# Substitutions in an antibody Fv directed at a Kurthia alkylhydroperoxidase

The target was an alkylhydroperoxidase from Kurthia. Its site comprised helical surfaces and a connecting loop, with hydrophobic residues bordered by charged ones. All structures and binding effects described here were computed, not measured.

Target sequence: MTPFQQLLSFDLTVQSLWGKMSEVLEKDNHLSADLKEEVRKTLAQENGCLYCKAKGKPNPRLYDEKMAVCTGYAEAFLKSKGQTPLAVTEVLNDYLTKEEKDELLAFICFITASQYLGALHQLQPIISK

Starting Fv: VH: QVQLVETGGGLVQPGGSLRLSCEASEISSKPRPMTWVRQAPGKGLEWVSLILSSGESYLSDSLKGRFTVSRDNSKNTMNLEMNSLRAGDTAVYYCARVGVKPGGLMFVWGQGTTVTVSS VL: AIQLTQSPSSLSASVGDRVTITCQATHDIGGNLNWYQQKPGKAPKLLIYDASRLQTGVPSRFSGSGFGTTFTFTISSLQPEDIATYFCHQLGYYSLIFGPGTKVEIK

Co-folded model of the target and the binder:
């Protein structure tokens, strides 16, 4: 059981469903797992969860344009929340299908909720670096 | 990689009209939102308008009724129609749009075109 | 609507001096604040995005900080080529919000 999973021990049904949602959203689907991991790392820089942030930094030197657009959208989301600028939102249409956009938005929201939970509990990094 | 070029600036009398154009000179597979921003001599930057790829547009409240923004996606252009011009409209007019870069999104700016309103 | 103010409106400093410019927002904008440099007759150039992140190719003497309503931009050691106007910028839902700018000159 990970330190994050232990935060959900108040209700085993919630813990199980949260874990299943995480598993489904993080693996390859319309968007690759690698792209989604870079989005997760981007969000972790600013959402306040030190445990989440310690899992890695974004690596923009390796991004193709699709990755740059998705991580750039996540950065805009961090700054404006649900009112992400229209000019930024429309750039997604050049690079993503509808299914990919819907998956990206769901992933961003789920990861943000998870990272907020870690931040609110002051979850600390695993130190064995 | 996208370059934006503004044209149509010049000298005009108060009460006159002028039409500015901004053309994206790089290949874009789809139209993107574009914006007009102006800068009066010795002053800061002032947002003028945004136009979405659909043609839906937004203007600064102070300019509604005198200025209109439009676009022609087949020519990759955005236009600013300026009517009832005043001395206070004297400025360099820039177009800008969102570009993609590693690690984020940023605005790409044109070089600007100068509008001078003087009697 | 959000408005941005800057202080000072202008400053003069010597080569090598530390320069600090402040931007204030009327509402909490989180980290949605960028810094641009504009030299006479040129288009604005992005230096700092998301309050503190240095744009690729921008010298490390430039930095930014802040969150919420108060932001600072710093040149750690002013160089002759840094003569320009600096302004803060926030990307709104459909508009671009700019600070009034700070003119930086060499004594």
């Amino acid at each position: 059981m990970t330190p994050f999973q232990q935060l959900l021990s108040f209700d085993l049904t919630v813990q199980s469903l949260w874990g299943k949602m995480s598993e489904v959203l993080e693996k390859d689907n319309h968007l690759s797992a690698d792209l989604k991991e870079e989005v997760r790392k981007t969000l972790a820089q600013e959402n306040g969860c030190l445990y989440c942030k310690a899992k890695g930094k974004p690596n923009p030197r390796l991004y193709d344009e699709k990755m740059a657009v998705c991580t750039g959208y996540a950065e805009a989301f961090l700054k404006s929340k649900g009112q992400t600028p229209l000019a930024v939102t429309e750039v997604l249409n050049d690079y993503l299908t509808k299914e990919e956009k819907d998956e990206l938005l769901a992933f961003i929201c789920f990861i943000t909720a998870s990272q907020y939970l870690g931040a609110l509990h002051q979850l600390q990094p695993i130190i064995s670096k | 990689q996208v370059q934006l070029v503004e044209t149509g600036g010049g000298l005009v009398q108060p009460g006159g009209s002028l039409r500015l154009s901004c053309e994206a000179s790089e290949i874009s597979s789809k139209p993107r939102p574009m914006t007009w921003v102006r800068q009066a001599p010795g002053k800061g930057l002032e947002w003028v308008s945004l136009i979405l790829s659909s043609g839906e547009s937004y203007l600064s409240d102070s300019l509604k009724g005198r200025f209109t923004v439009s676009r022609d996606n087949s020519k990759n252009t955005m236009n600013l129609e300026m009517n009832s011009l005043r001395a206070g409209d004297t400025a360099v007019y820039y177009c800008a749009r969102v570009g993609v870069k590693p690690g984020g999104l940023m605005f790409v700016w044109g070089q600007g075109t100068t509008v001078t309103v003087s009697s | 609507a959000i408005q941005l103010t800057q202080s000072p409106s202008s400053l003069s400093a010597s080569v090598g001096d530390r320069v600090t410019i402040t931007c204030q927002a009327t509402h909490d904008i989180g980290g949605n604040l960028n810094w641009y440099q504009q030299k006479p007759g040129k288009a604005p150039k992005l230096l700092i995005y998301d309050a503190s992140r240095l744009q690729t190719g921008v010298p490390s003497r430039f930095s930014g900080s802040g969150f919420g309503t108060t932001f600072t931009f710093t040149i750690s050691s002013l160089q002759p080529e840094d003569i320009a106007t600096y302004f803060c910028h926030q990307l709104g839902y459909y508009s671009l919000i700019f600070g009034p700018g700070t003119k930086v000159e060499i004594k």

The prefixes H: and L: mark the binder's heavy and light chains, and unprefixed residues belong to the target. Numbering is sequential along each chain. Each mutant was made from the template, the best design up to that point.

## 1. H:P33R and L:Y49H

H:P33 in CDR-H1 rested against A87 and E90, while the framework residue L:Y49 had no stable target contact. Once H:P33R and L:Y49H were introduced, the Fv became a far weaker binder in the prediction, and the template was kept. No reliable complex was obtained, so contacts could not explain the loss.

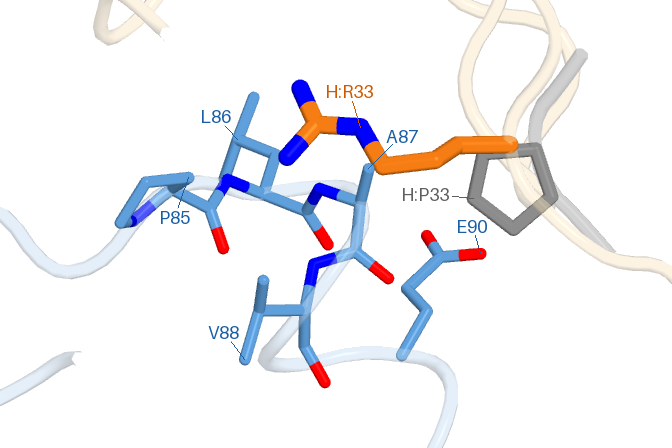
H:P33R is overlaid on the template's pose near P85, L86, A87, V88 and E90, with the old side chain gray, the new one orange and target residues blue. In every panel, a dashed line is a polar contact in that particular model; the text follows the consensus of the predictions, so the two can differ.

## 2. L:G31Y and L:L91E

L:G31 in CDR-L1 only grazed K79, and L:L91 in CDR-L3 lay against P85. With L:G31Y and L:L91E in place, the mutant was predicted to outbind the template and replaced it.

L:Y31 packed against E46 and K79, and L:E91 retained the P85 contact. Elsewhere, L:D50 formed a salt bridge with K79 and H:L105 reached V69. The aromatic ring probably supplied a packing surface that glycine lacked, although its contribution was not isolated.

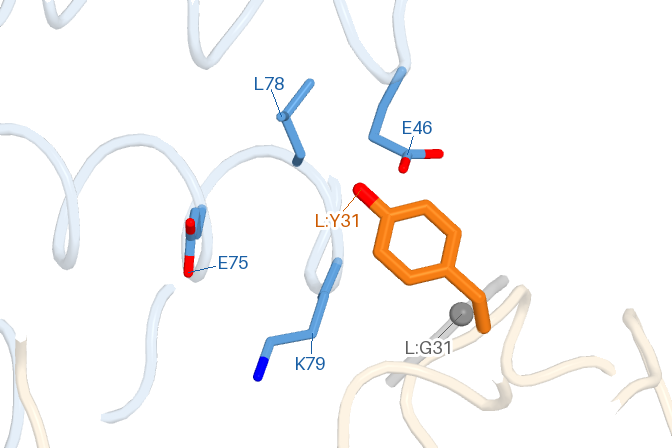
L:G31Y is shown with E46, E75, L78 and K79.

## 3. H:R32K and H:P33L

In CDR-H1, H:R32 formed a salt bridge with D94 and a hydrogen bond to Y95, while H:P33 contacted A87 and E90. The H:R32K/H:P33L mutant was compared with the template. Its predicted binding was far worse, and it was discarded.

It could not be placed confidently on the target. Both proline replacements had now accompanied large losses, suggesting that the compact ring shaped the loop or suited a tight space.

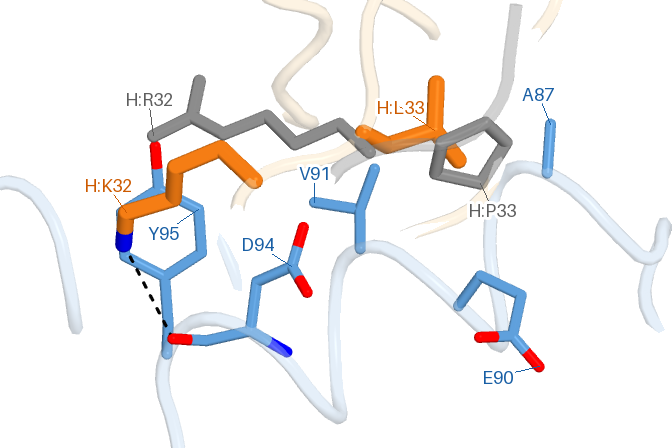
H:P33L and H:R32K are shown with A87, E90, V91, D94 and Y95.

## 4. L:Y31R, L:E91M and L:Y94P

L:Y31 lay against E46 and K79, L:E91 met P85, and L:Y94 in CDR-L3 brushed L86. Once L:Y31R, L:E91M and L:Y94P were introduced, modelled binding became far weaker, and the template stood. The binding orientation was uncertain. Removing the CDR-L1 ring or constraining CDR-L3 with proline could each have contributed.

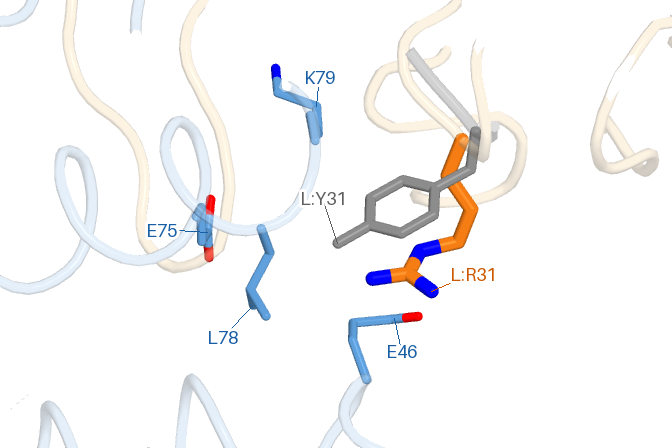
L:Y31R is overlaid on the template's pose beside E46, E75, L78 and K79.

## 5. H:G103S and L:Y31G

H:G103 in CDR-H3 lightly touched P60, Y63 and A68, and L:Y31 contacted E46 and K79. With H:G103S and L:Y31G in place, the mutant was predicted to underperform the template and was dropped.

H:S103 made no stable contact, and L:G31 only grazed K79. Interactions shifted elsewhere: L:D28 paired with K81, while H:S53 lost its backbone hydrogen bond to E90 and bonded to D94. The result was consistent with useful tyrosine packing, though the serine may also have carried a cost.

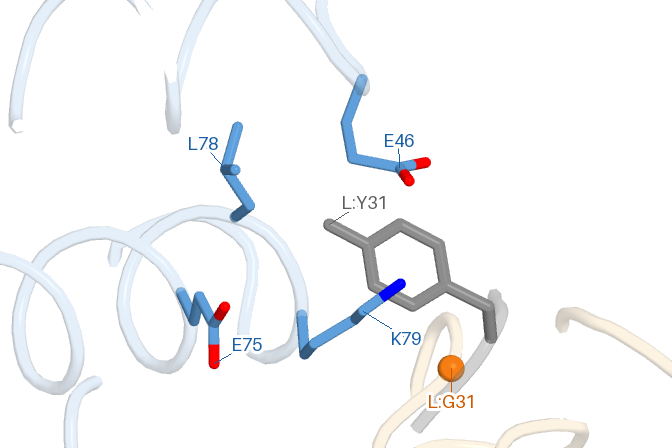
L:Y31G is shown with E46, E75, L78 and K79.

## 6. H:S53R and L:D50E

H:S53 in CDR-H2 hydrogen-bonded to E90, and L:D50 in CDR-L2 paired with K79 near the like-charged E75. The H:S53R/L:D50E mutant was assessed against the template. Its computed binding was about equivalent, and it was not adopted.

H:R53 kept the backbone bond to E90 but exchanged the side-chain bond for a salt bridge with D94. L:E50 lost K79 and lay against E75. These gains and losses may have cancelled.

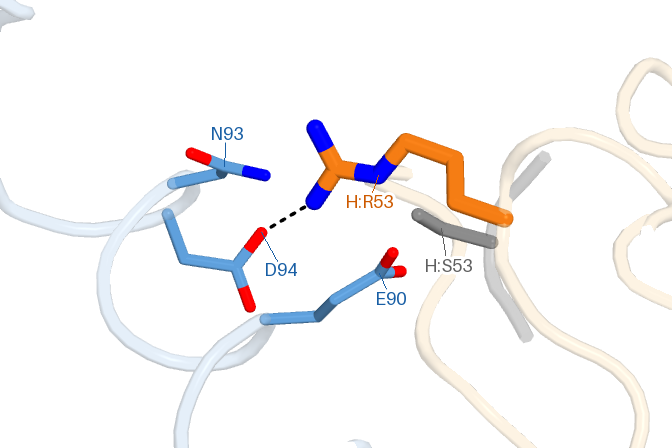
H:S53R is shown with E90, N93 and D94.

## 7. H:S53T, H:V98L and H:L105F

H:S53 bonded to E90. In CDR-H3, H:V98 contacted A87 and V91, and H:L105 contacted V69, G72 and V88. Once H:S53T, H:V98L and H:L105F were introduced, the Fv became a tighter predicted binder and the new template.

H:T53 preserved the hydrogen bonds to E90 and added packing there. H:L98 met A87 and V88, while H:F105 kept the earlier contacts and extended to V91. L:Y31 also gained a hydrogen bond to E75, and L:D28 a salt bridge with K81, although CDR-H1 lost some packing. The larger nonpolar side chains plausibly filled the hydrophobic patch better, but no single substitution could be credited.

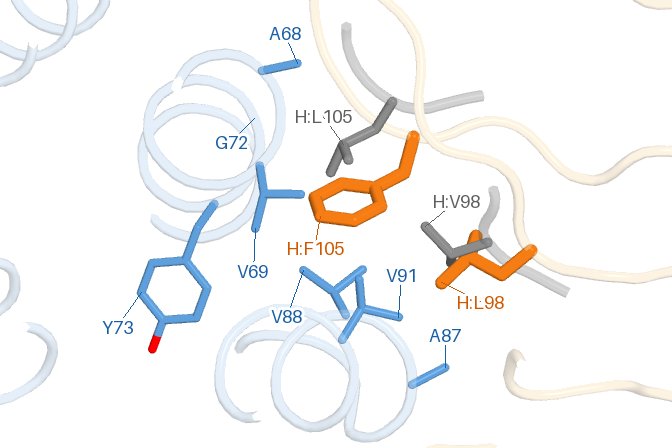
H:L105F and H:V98L are shown with A68, V69, G72, Y73, A87, V88 and V91.

## 8. H:F107Y and L:G30R

H:F107 in CDR-H3 had no persistent target contact, and L:G30 in CDR-L1 skimmed K81. With H:F107Y and L:G30R in place, the mutant was predicted to outbind the template, and both substitutions were carried forward.

L:R30 hydrogen-bonded to the L78 backbone and lay along K81, whereas H:Y107 only brushed A87. L:Y93 gained packing against T84, and L:R53 lost a salt bridge with E46. Arginine, a long hydrogen-bond donor suited to backbone carbonyls, seemed the likelier contributor, though it was not tested alone.

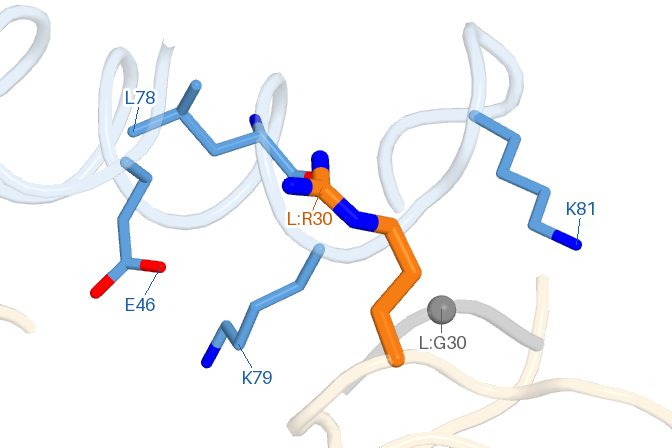
L:G30R is shown with E46, L78, K79 and K81.

## 9. H:Y58R, L:Y31K and L:Y93S

H:Y58 in CDR-H2 touched L86; L:Y31 contacted E46, E75, L78 and K79; and L:Y93 in CDR-L3 covered Q83, T84 and L86. The H:Y58R/L:Y31K/L:Y93S mutant was compared with the template. Its predicted binding was worse, and it was set aside.

H:R58 scarcely reached L86, L:K31 offered only a salt bridge with E46, and L:S93 kept only the main-chain hydrogen bond with L86. The new charge pair apparently did not compensate for the lost aromatic packing.

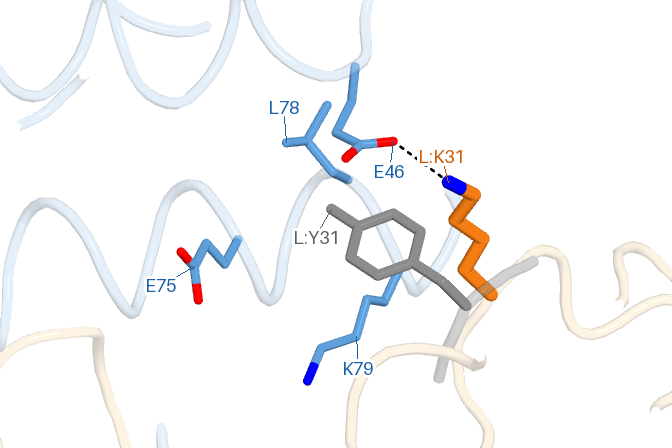
L:Y31K is shown with E46, E75, L78 and K79.

## 10. H:S57T and H:K101V

H:S57 in CDR-H2 made no stable contact, and H:K101 in CDR-H3 grazed A68. Once H:S57T and H:K101V were introduced, predicted binding became neither appreciably tighter nor weaker, so the template remained. Both new residues stayed peripheral, which probably explained the tolerance, although H:P102 lost its packing against P60.

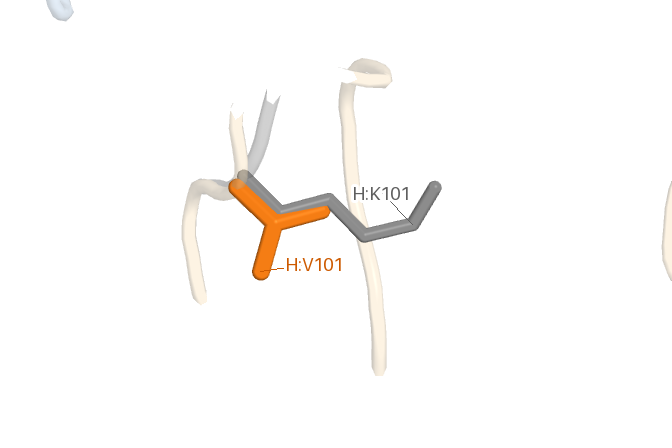
H:K101V is shown with no target residue near enough to be drawn.

## 11. H:L52Y, H:S54K and L:E91I

In CDR-H2, H:L52 lay against L86 and E90, and H:S54 made a backbone hydrogen bond to E90. L:E91 contacted P85. With H:L52Y, H:S54K and L:E91I in place, the mutant was predicted to fall far below the template and was rejected. No dependable pose emerged, so crowding near E90 by the larger side chains remained only a possible explanation.

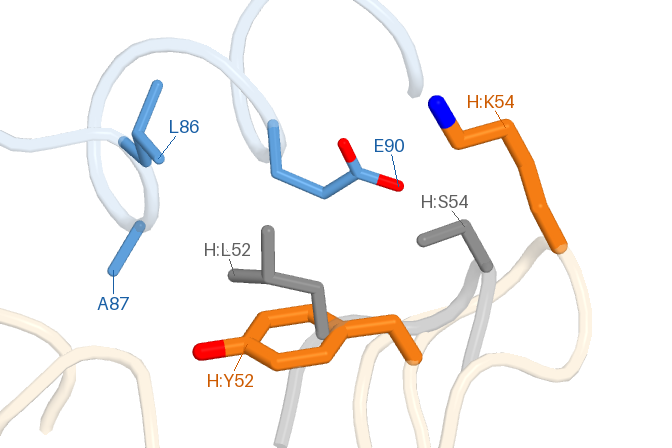
H:L52Y and H:S54K are shown with L86, A87 and E90.

## 12. H:T53S, L:I29V and L:R30G

H:T53 packed against and bonded to E90, L:I29 in CDR-L1 brushed K79, and L:R30 engaged L78 and K81. The H:T53S/L:I29V/L:R30G mutant was assessed against the template. Its computed binding was worse, and it was not retained.

H:S53 kept the hydrogen bonds without the packing, L:V29 remained marginal, and L:G30 had no stable contact. L:Y31 also lost its hold on E75. The decline plausibly reflected undoing interactions gained in mutants 7 and 8.

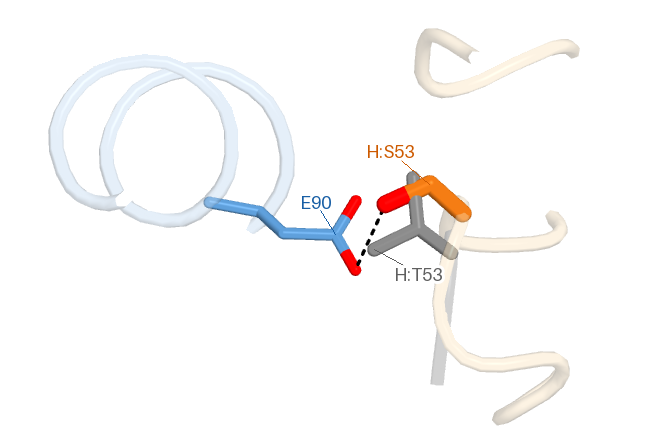
H:T53S is shown with E90.

## 13. H:R32K and H:M106Q

H:R32 packed against V91 and Y95, bonded to Y95 and paired with D94. H:M106 in CDR-H3 had no lasting contact. Once H:R32K and H:M106Q were introduced, modelled binding was essentially unchanged, and the template was kept.

H:K32 preserved the packing and hydrogen bond but not the salt bridge, while H:K30 gained contact with Y95 and H:V100 with A68. Lysine thus seemed tolerable, pointing to H:P33L as the likelier liability in mutant 3.

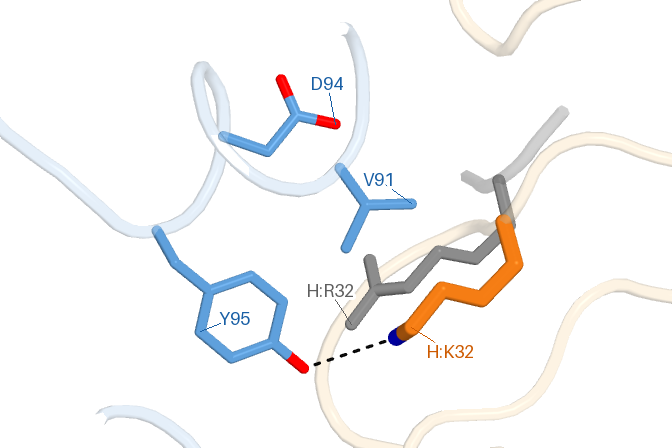
H:R32K is shown with V91, D94 and Y95.

## 14. H:R32K and H:G103L

H:R32 engaged V91, D94 and Y95, whereas H:G103 only skimmed P60. With H:R32K and H:G103L in place, the mutant was predicted to underperform the template by a wide margin and was discarded.

H:K32 retained only its bond to Y95, and H:L103 found no stable partner. H:P102 lost P60, and H:T53 and H:S54 lost interactions with E90. Given mutant 13, H:G103L was the likelier cause. Serine here had also accompanied a decline, suggesting that the loop needed glycine's small size or backbone freedom.

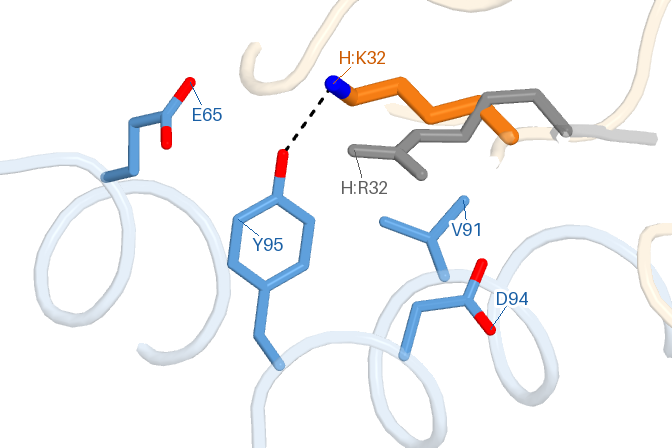
H:R32K is shown with E65, V91, D94 and Y95.

## 15. H:L98G and L:Y94Q

H:L98 sat against A87, V88 and V91, and L:Y94 lightly touched L86. The H:L98G/L:Y94Q mutant was compared with the template. Its predicted binding was far worse, and the template stood.

The complex could not be modelled reliably. Glycine may have left a cavity over the hydrophobic patch, but L:Y94 was also replaced in mutant 4, so a structural role for that tyrosine remained possible.

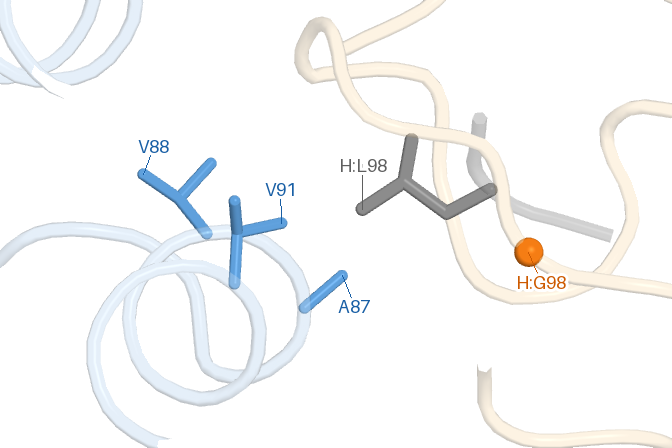
H:L98G is shown with A87, V88 and V91.

## Final design and target preferences

Mutant 8 was the best design overall, with a confidently modelled interface and far better predicted binding than the starting Fv. It carried H:S53T, H:V98L, H:L105F, H:F107Y, L:G30R, L:G31Y and L:L91E.

Final Fv: VH: QVQLVETGGGLVQPGGSLRLSCEASEISSKPRPMTWVRQAPGKGLEWVSLILTSGESYLSDSLKGRFTVSRDNSKNTMNLEMNSLRAGDTAVYYCARLGVKPGGFMYVWGQGTTVTVSS VL: AIQLTQSPSSLSASVGDRVTITCQATHDIRYNLNWYQQKPGKAPKLLIYDASRLQTGVPSRFSGSGFGTTFTFTISSLQPEDIATYFCHQEGYYSLIFGPGTKVEIK

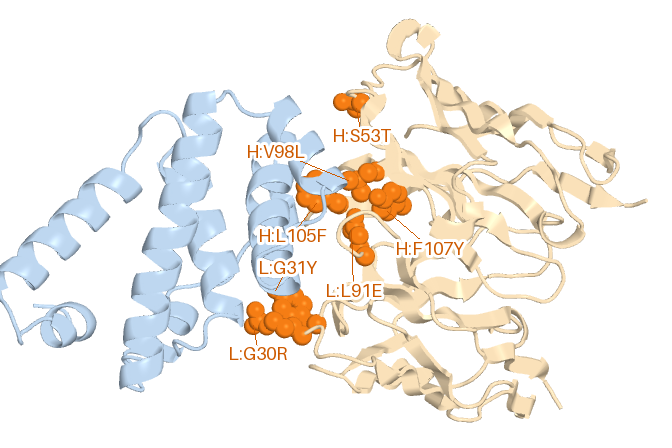
The final complex is shown with the target pale blue, the binder pale orange and side chains that differ from the start as orange spheres.

Because substitutions were made in groups, preferences at single positions were inferred. The predictions favored large hydrophobic side chains at H:98 and H:105, covering V69, G72, A87, V88 and V91. Around E90, they favored leucine at H:52, threonine at H:53 and backbone hydrogen bonds from CDR-H2. Either arginine or lysine at H:32 could engage V91 and Y95. In the light chain, they favored arginine at L:30 reaching the L78 backbone and tyrosine at L:31 spanning E46, E75, L78 and K79. Tyrosines at L:93 and H:58 completed the packing around L86.

The predictions disfavored mutants that replaced H:P33, H:G103 or L:Y94, enlarged H:52 and H:54, removed the H:98 side chain, or traded interface tyrosines for charged or small residues. New salt bridges brought no predicted gain in mutants 6 and 9, where they came at the expense of existing packing or hydrogen bonds.